Single edits to a minibinder against a phosphopantetheine binding protein

The target was the phosphopantetheine binding protein from Anaerobacterium chartisolvens.

Target sequence: MEIDYVRTVIKQLILKKAECPEFKDDIDLFSTGLNLNSIQYIELVVEIETKFGIKFDNKDLLIDAFNNVGELVRYVFSKVELKHKQE

Starting binder sequence: SAISRMAALVQEFMDSLSEEEYERFLDSSPAAMERGRRFARANGVPEGSEDFDIFMFLVERLHDFERAERAANQ

The predicted pose of the binder on its target:
Amino acid sequence: MEIDYVRTVIKQLILKKAECPEFKDDIDLFSTGLNLNSIQYIELVVEIETKFGIKFDNKDLLIDAFNNVGELVRYVFSKVELKHKQE
Amino acid sequence: SAISRMAALVQEFMDSLSEEEYERFLDSSPAAMERGRRFARANGVPEGSEDFDIFMFLVERLHDFERAERAANQ
Repeated sequence: MEIDYVRTVIKQLILKKAECPEFKDDIDLFSTGLNLNSIQYIELVVEIETKFGIKFDNKDLLIDAFNNVGELVRYVFSKVELKHKQE
Repeated sequence: SAISRMAALVQEFMDSLSEEEYERFLDSSPAAMERGRRFARANGVPEGSEDFDIFMFLVERLHDFERAERAANQ
């Protein structure tokens, strides 16, 4: 599975919540960027977990765990690769 | 989607809490979960349903997130 596919899916999920029609990977997830609140963020996390069949570690649910969309994408990609390794 | 519907209900749950109730929500995980279960039942989401499981999963993940945020801001 390619990281570009992961990025595309995650951006699609974000677009359903944020009112920002376009954004670069360096956009912040919260008040200085996409302006997601805590509940929208948790919803996004659960949607990603369901879509890719992965689980975020609890320590990575902190507000400062990902500085931007790009970091989130790389985190998810690493979890997807780990899952495929175990299959 | 069921996740989106239950996330909206979680928003209603959190909005229903006074400032003091929110602090108690953060202080005790068992109390927080019990408060969430009562809210779900009162809003037509029966215990044992798939929607109930999704709702409680979101509440638990949100509780962990909000506790971590409070700790980080102290």

All structures and outcomes were computed rather than measured, and every statement about binding rests on a prediction of the interface.

The first mutant changed the binder's glutamine 11 to phenylalanine, and the predicted complex seemed far more loosely bound than the starting design, which served as the reference. Gln11, in the first helix, had rested against target Ile39, but the mutant could not be placed reliably on the target. Although phenylalanine suits an isoleucine partner chemically, its rigid ring may have been too bulky here.

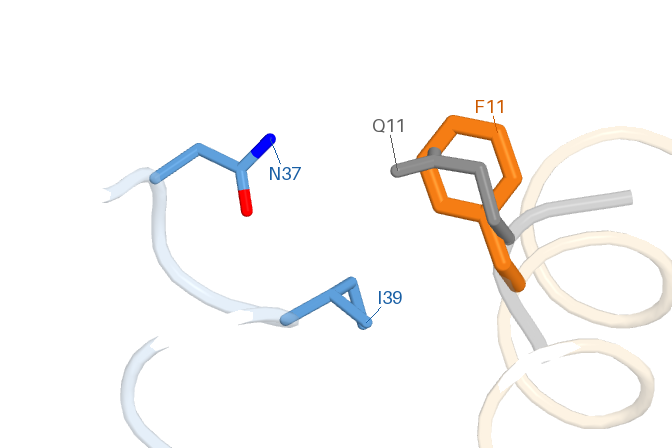
Glutamine 11 to phenylalanine beside target Asn37 and Ile39, with the old side chain in gray, the new one in orange and target residues in blue. Only one of the repeated predictions is pictured each time, with dashes for its possible hydrogen bonds; the text counts only contacts that most of the models share.

When the binder's arginine 61 was changed to tryptophan, predicted binding was judged far worse. From the fourth helix, Arg61 had formed a salt bridge with target Glu49 and lain against target Leu61. Tryptophan offers nonpolar surface but no charge to pair with the glutamate, and either this or its bulk could explain why no dependable binding mode emerged.

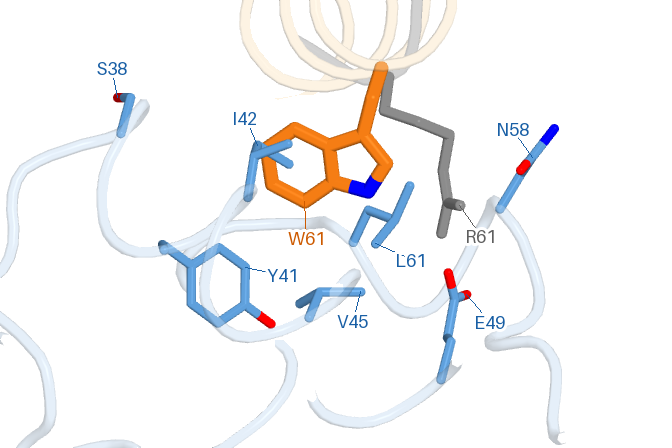
Arginine 61 to tryptophan, laid onto the earlier pose, near target Ile42, Glu49, Asn58 and Leu61.

Changing alanine 31 to glutamate left predicted binding essentially unchanged. This position in the binder's third helix made no lasting contact with the target before or after the edit, so the added charge presumably had little to act on.

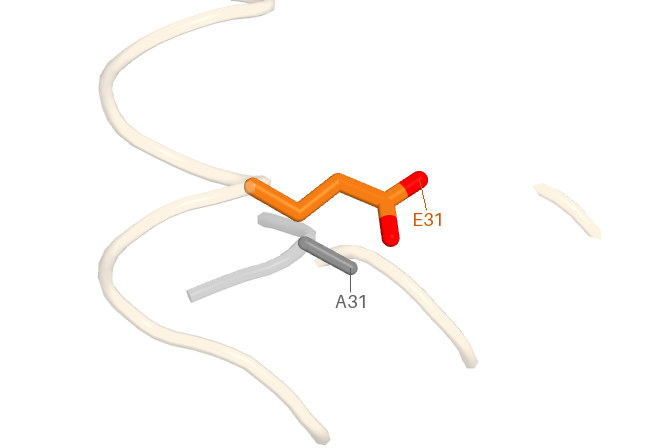
Alanine 31 to glutamate, with no target residue close enough to be drawn.

With the edit of glutamine 11 to arginine in place, the binder was expected to bind less well. The model gave no trustworthy arrangement to replace the one in which Gln11 met target Ile39. Both an aromatic and a charged replacement had now fared poorly, suggesting limited room for side chains larger than glutamine.

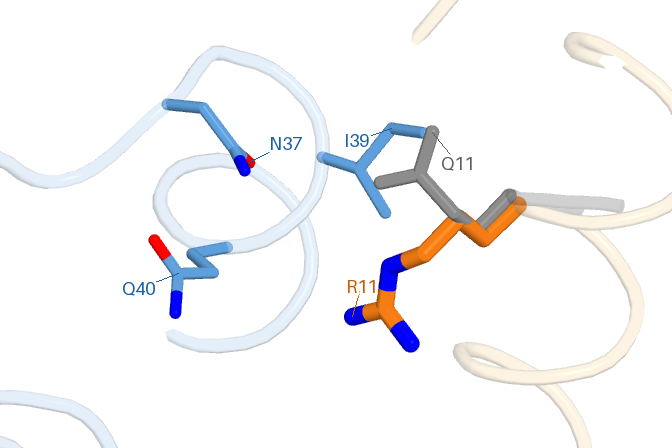
Glutamine 11 to arginine beside target Asn37, Ile39 and Gln40.

With serine 4 changed to lysine, the modelled complex seemed more loosely bound. The binder's Ser4 had made a hydrogen bond to target Glu43, whereas the mutant's position was uncertain. Lysine could in principle pair with that glutamate, but a short hydroxyl side chain may have suited the spacing better than a long, flexible one.

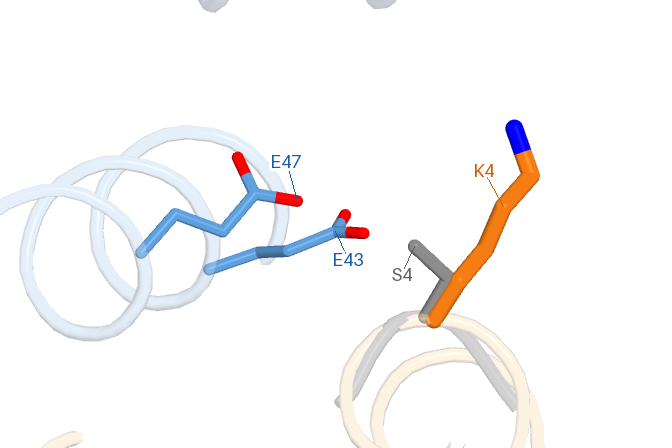
Serine 4 to lysine near target Glu43 and Glu47.

The mutant carrying isoleucine 3 to valine was compared with the reference, and its predicted binding was judged worse. Ile3 had leaned on target Glu47, and with valine the complex could not be modelled with confidence. Valine is just one carbon smaller, so this end of the binder's first helix may have depended on the full reach of isoleucine.

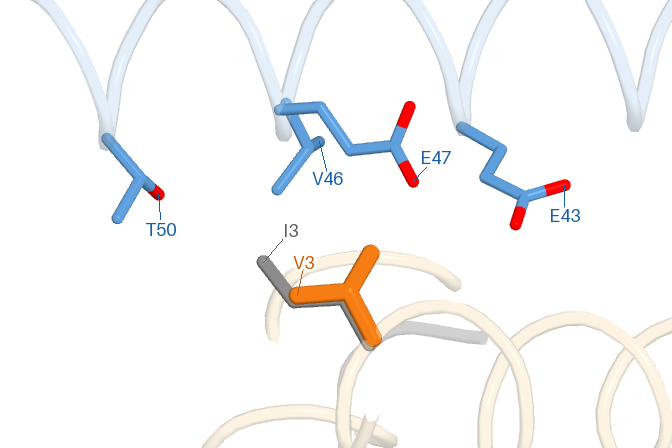
Isoleucine 3 to valine near target Glu43, Val46, Glu47 and Thr50.

The edit of phenylalanine 57 to histidine strengthened predicted binding. In the binder's fourth helix, Phe57 had only covered target Val46, while histidine kept that contact and added a hydrogen bond to target Glu49. A ring bearing polar nitrogens plausibly suited a spot where nonpolar and acidic surfaces meet. This mutant became the reference.

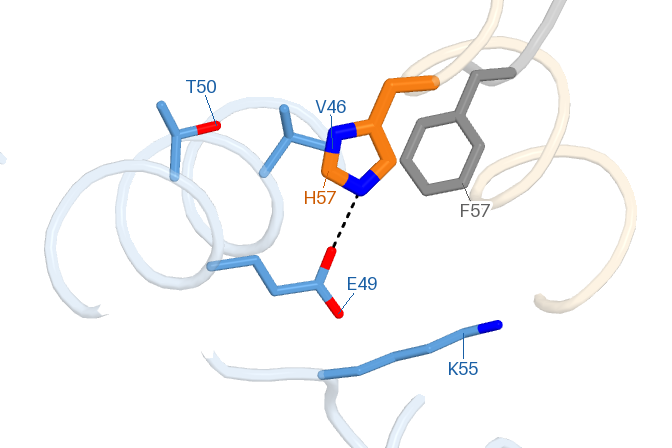
Phenylalanine 57 to histidine near target Val46, Glu49, Thr50 and Lys55.

With glutamate 60 changed to methionine, the binder was expected to bind about as well as before. Neither side chain touched the target consistently in this comparison. Elsewhere, the binder's His57 lost its hydrogen bond to target Glu49, while its Glu66 gained one to target Ser38 and its Arg61 shifted from target Val46 to Ile42. These changes may have offset one another, and the edit was not kept.

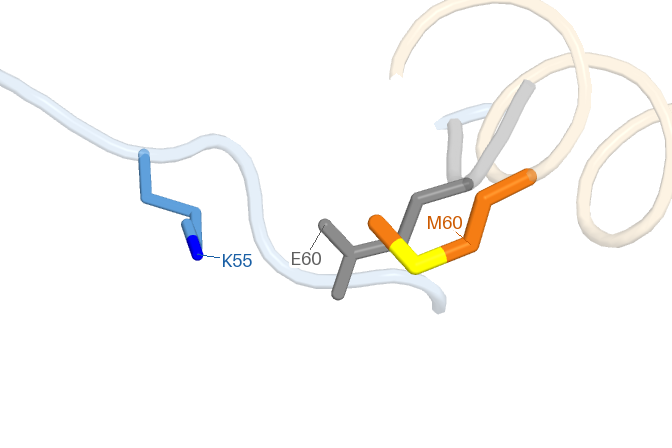
Glutamate 60 to methionine near target Lys55.

With glutamate 69 changed to glutamine, the predicted complex seemed just as tightly bound. Both side chains lay against target Ile63 and made a hydrogen bond to its backbone, and glutamine also touched target Leu62. The negative charge therefore appeared dispensable at this binder position.

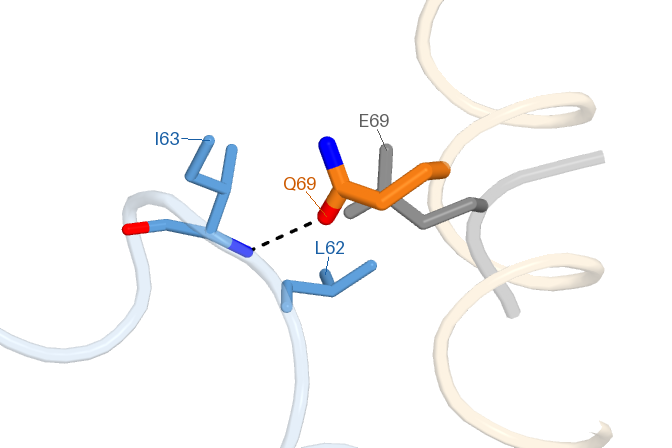
Glutamate 69 to glutamine beside target Leu62 and Ile63.

For the mutant carrying glutamate 60 to proline, computed binding was judged far worse, and no reliable placement was found. Since methionine had been tolerated, loss of the glutamate was an unlikely cause. Proline lacks the backbone hydrogen that a helix needs, and it probably distorted the binder's fourth helix, which supplied much of the interface.

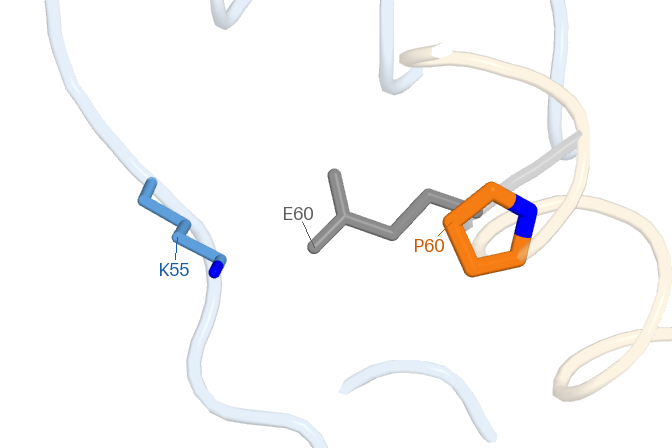
Glutamate 60 to proline, laid onto the earlier pose, near target Lys55.

Changing alanine 68 to serine made no real difference to predicted binding. Both small side chains sat against target Leu62, and the hydroxyl found no new partner. As in the Met60 mutant, the binder's His57 gave up its hydrogen bond and its Glu66 gained one, which cautioned against attributing the advantage of histidine to that bond alone.

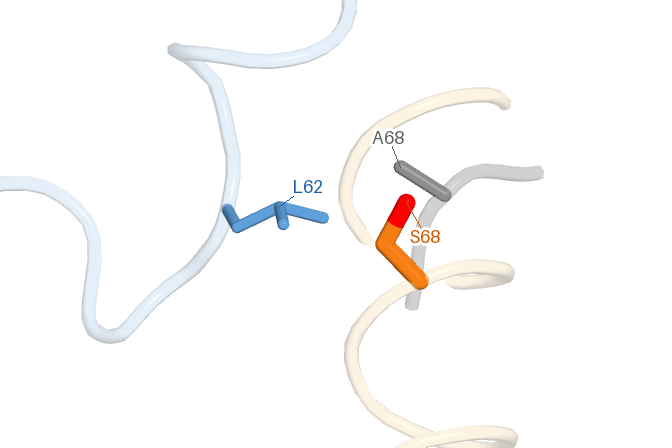
Alanine 68 to serine beside target Leu62.

With the binder's aspartate 64 changed to glutamate, binding was expected to stay much the same. Asp64 had rested on target Asn58, whereas the longer side chain only grazed target Asn58 and Leu61. The charge was preserved, and the closeness of this contact apparently mattered little.

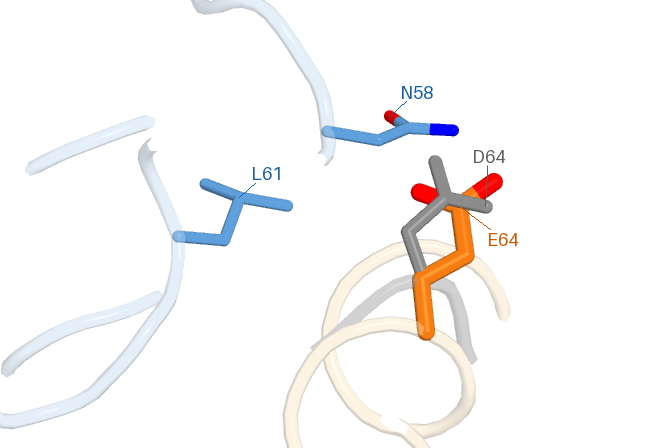
Aspartate 64 to glutamate near target Asn58 and Leu61.

With alanine 68 changed to glutamate, the modelled complex seemed far more tightly bound. Alanine had touched only target Leu62, but glutamate extended to target Asn58 as well, while the binder's Glu69 lost its hydrogen bond to the target's Ile63 backbone. The longer side chain plausibly covered this loop better than alanine or serine. Nearby target Lys59 may also have favored a negative charge, although no salt bridge was seen and the contacts did not fully explain the size of the gain. This mutant, carrying His57 and Glu68, became the reference.

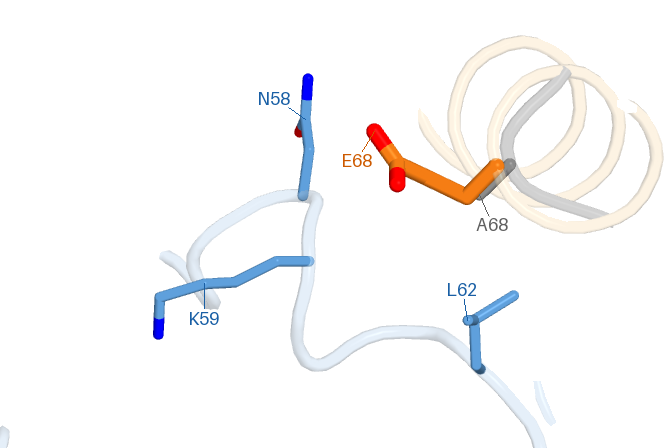
Alanine 68 to glutamate near target Asn58, Lys59 and Leu62.

The mutant in which the binder's leucine 62 became glutamate was judged far worse in predicted binding. Leu62 had nestled against target Ile39 and Ile42. The mutant adopted a different pose, with Glu62 forming a salt bridge to target Lys55. The cost of burying a charge against the isoleucines probably displaced the binder, and the new ion pair did not compensate.

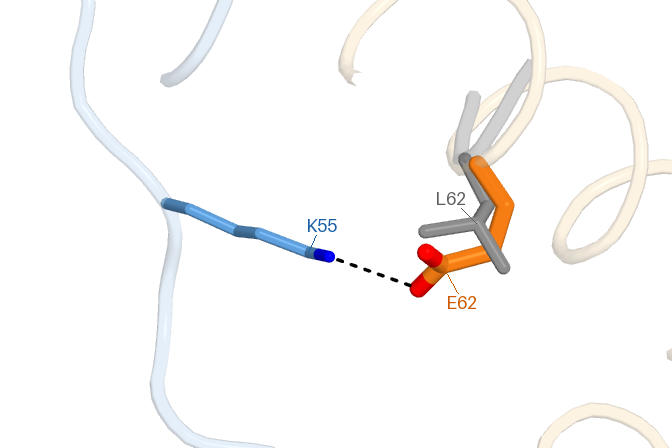
Leucine 62 to glutamate near target Lys55, with the old binder laid onto the new pose.

The edit of alanine 72 to arginine left predicted binding about level with the reference. Ala72 had scarcely reached target Leu62, whereas arginine lay along it and formed a salt bridge with the target's Asp64. Near the end of the binder's helix, such contacts may have been too exposed to water to add much, and the edit was not retained.

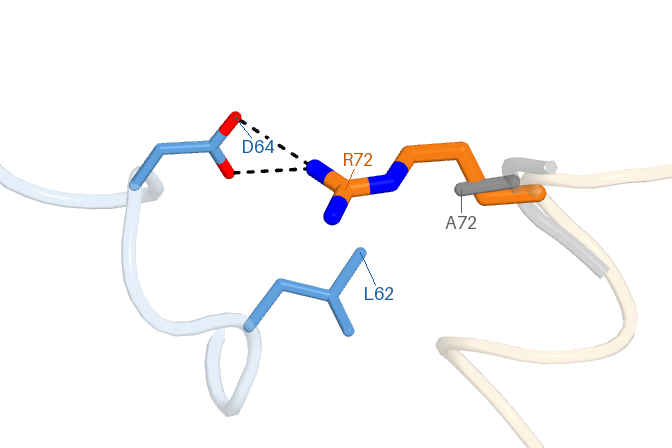
Alanine 72 to arginine near target Leu62 and Asp64.

With histidine 57 changed to arginine, the binder was expected to bind equally well. Arginine kept the contact with target Val46 and replaced the hydrogen bond to target Glu49 with a salt bridge. Meanwhile, the binder's Met14 came against target Ile39 and its Arg61 stopped packing against Glu49. Histidine and arginine can each cover the valine while offering the glutamate a polar group, which phenylalanine cannot do. His57 remained in the reference.

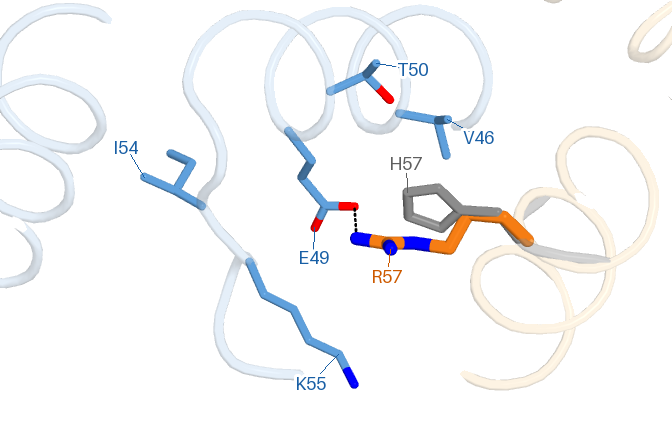
Histidine 57 to arginine near target Val46, Glu49, Thr50 and Lys55.

With glutamate 69 changed to methionine, the computed complex seemed about as tightly bound as the reference. Glu69 now only brushed target Leu62, and methionine made fuller contact with it, although the binder's Arg61 again stopped packing against target Glu49. Together with the glutamine result, this suggested a permissive position at the rim of the interface.

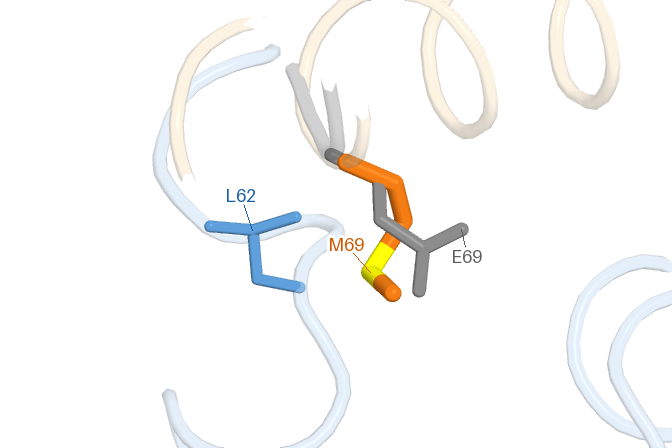
Glutamate 69 to methionine beside target Leu62.

When glutamate 68 was changed to tyrosine, predicted binding was judged worse. Tyrosine preserved the contacts with target Asn58 and Leu62 and also touched target Lys59, so lost packing did not explain the decline. The loop may have preferred the charge or flexibility of glutamate to a bulky, neutral ring.

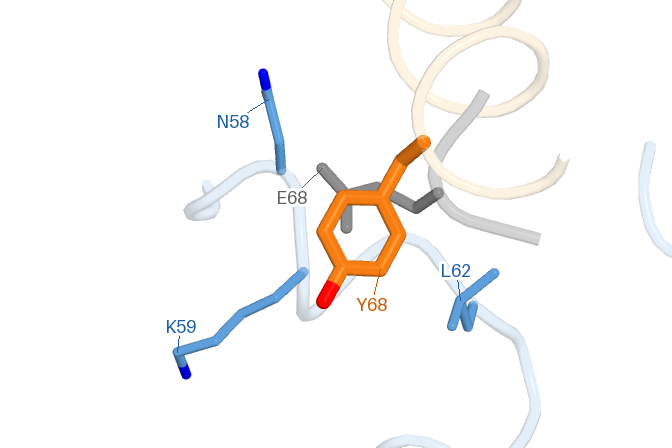
Glutamate 68 to tyrosine near target Asn58, Lys59 and Leu62.

The best design overall therefore combined phenylalanine 57 to histidine with alanine 68 to glutamate. It had a confidently modelled interface and was predicted to bind far better than the starting design.

Final binder sequence: SAISRMAALVQEFMDSLSEEEYERFLDSSPAAMERGRRFARANGVPEGSEDFDIFMHLVERLHDFEREERAANQ

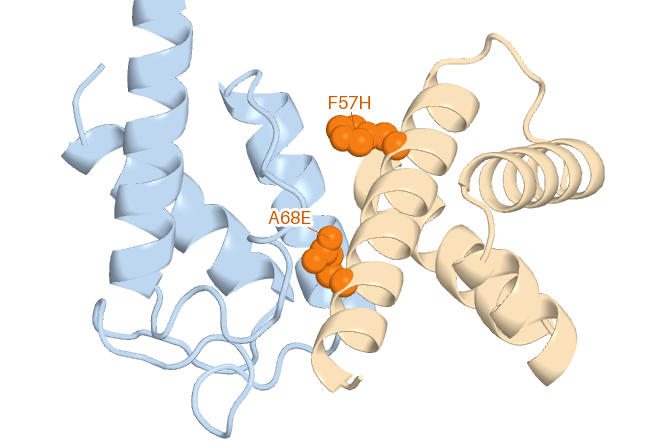
The whole final complex, with the target in pale blue, the binder in pale orange and the side chains that differ from the start as orange spheres.

Overall, the predictions favored a nonpolar center bordered by well-fitted polar groups. The binder's Leu58, Leu62 and Phe65 covered a target surface that included Ile39, Ile42, Val46 and Leu61 to Ile63, although of these binder residues only Leu62 was tested. Beside them, the models favored histidine or arginine at binder position 57 and arginine at 61, both facing target Glu49, with Arg61 also making hydrogen bonds to target Asn58 and the Phe56 backbone. Glutamate was the preferred residue at binder position 68, against target Asn58 and Leu62. In the first helix, the predictions favored keeping Ile3 against target Val46 and Glu47, the small hydroxyl of Ser4 at Glu43, and Gln11 on Ile39.

Binder positions 31, 64, 69 and 72 tolerated the edits tried without predicted gain, as did position 60 with methionine, even though Glu60 paired with target Lys55 in the final model. The predictions argued against a negative charge at binder position 62, proline within the fourth helix, larger side chains at 4 and 11, a shorter one at 3, and bulky aromatic replacements for Arg61 or Glu68.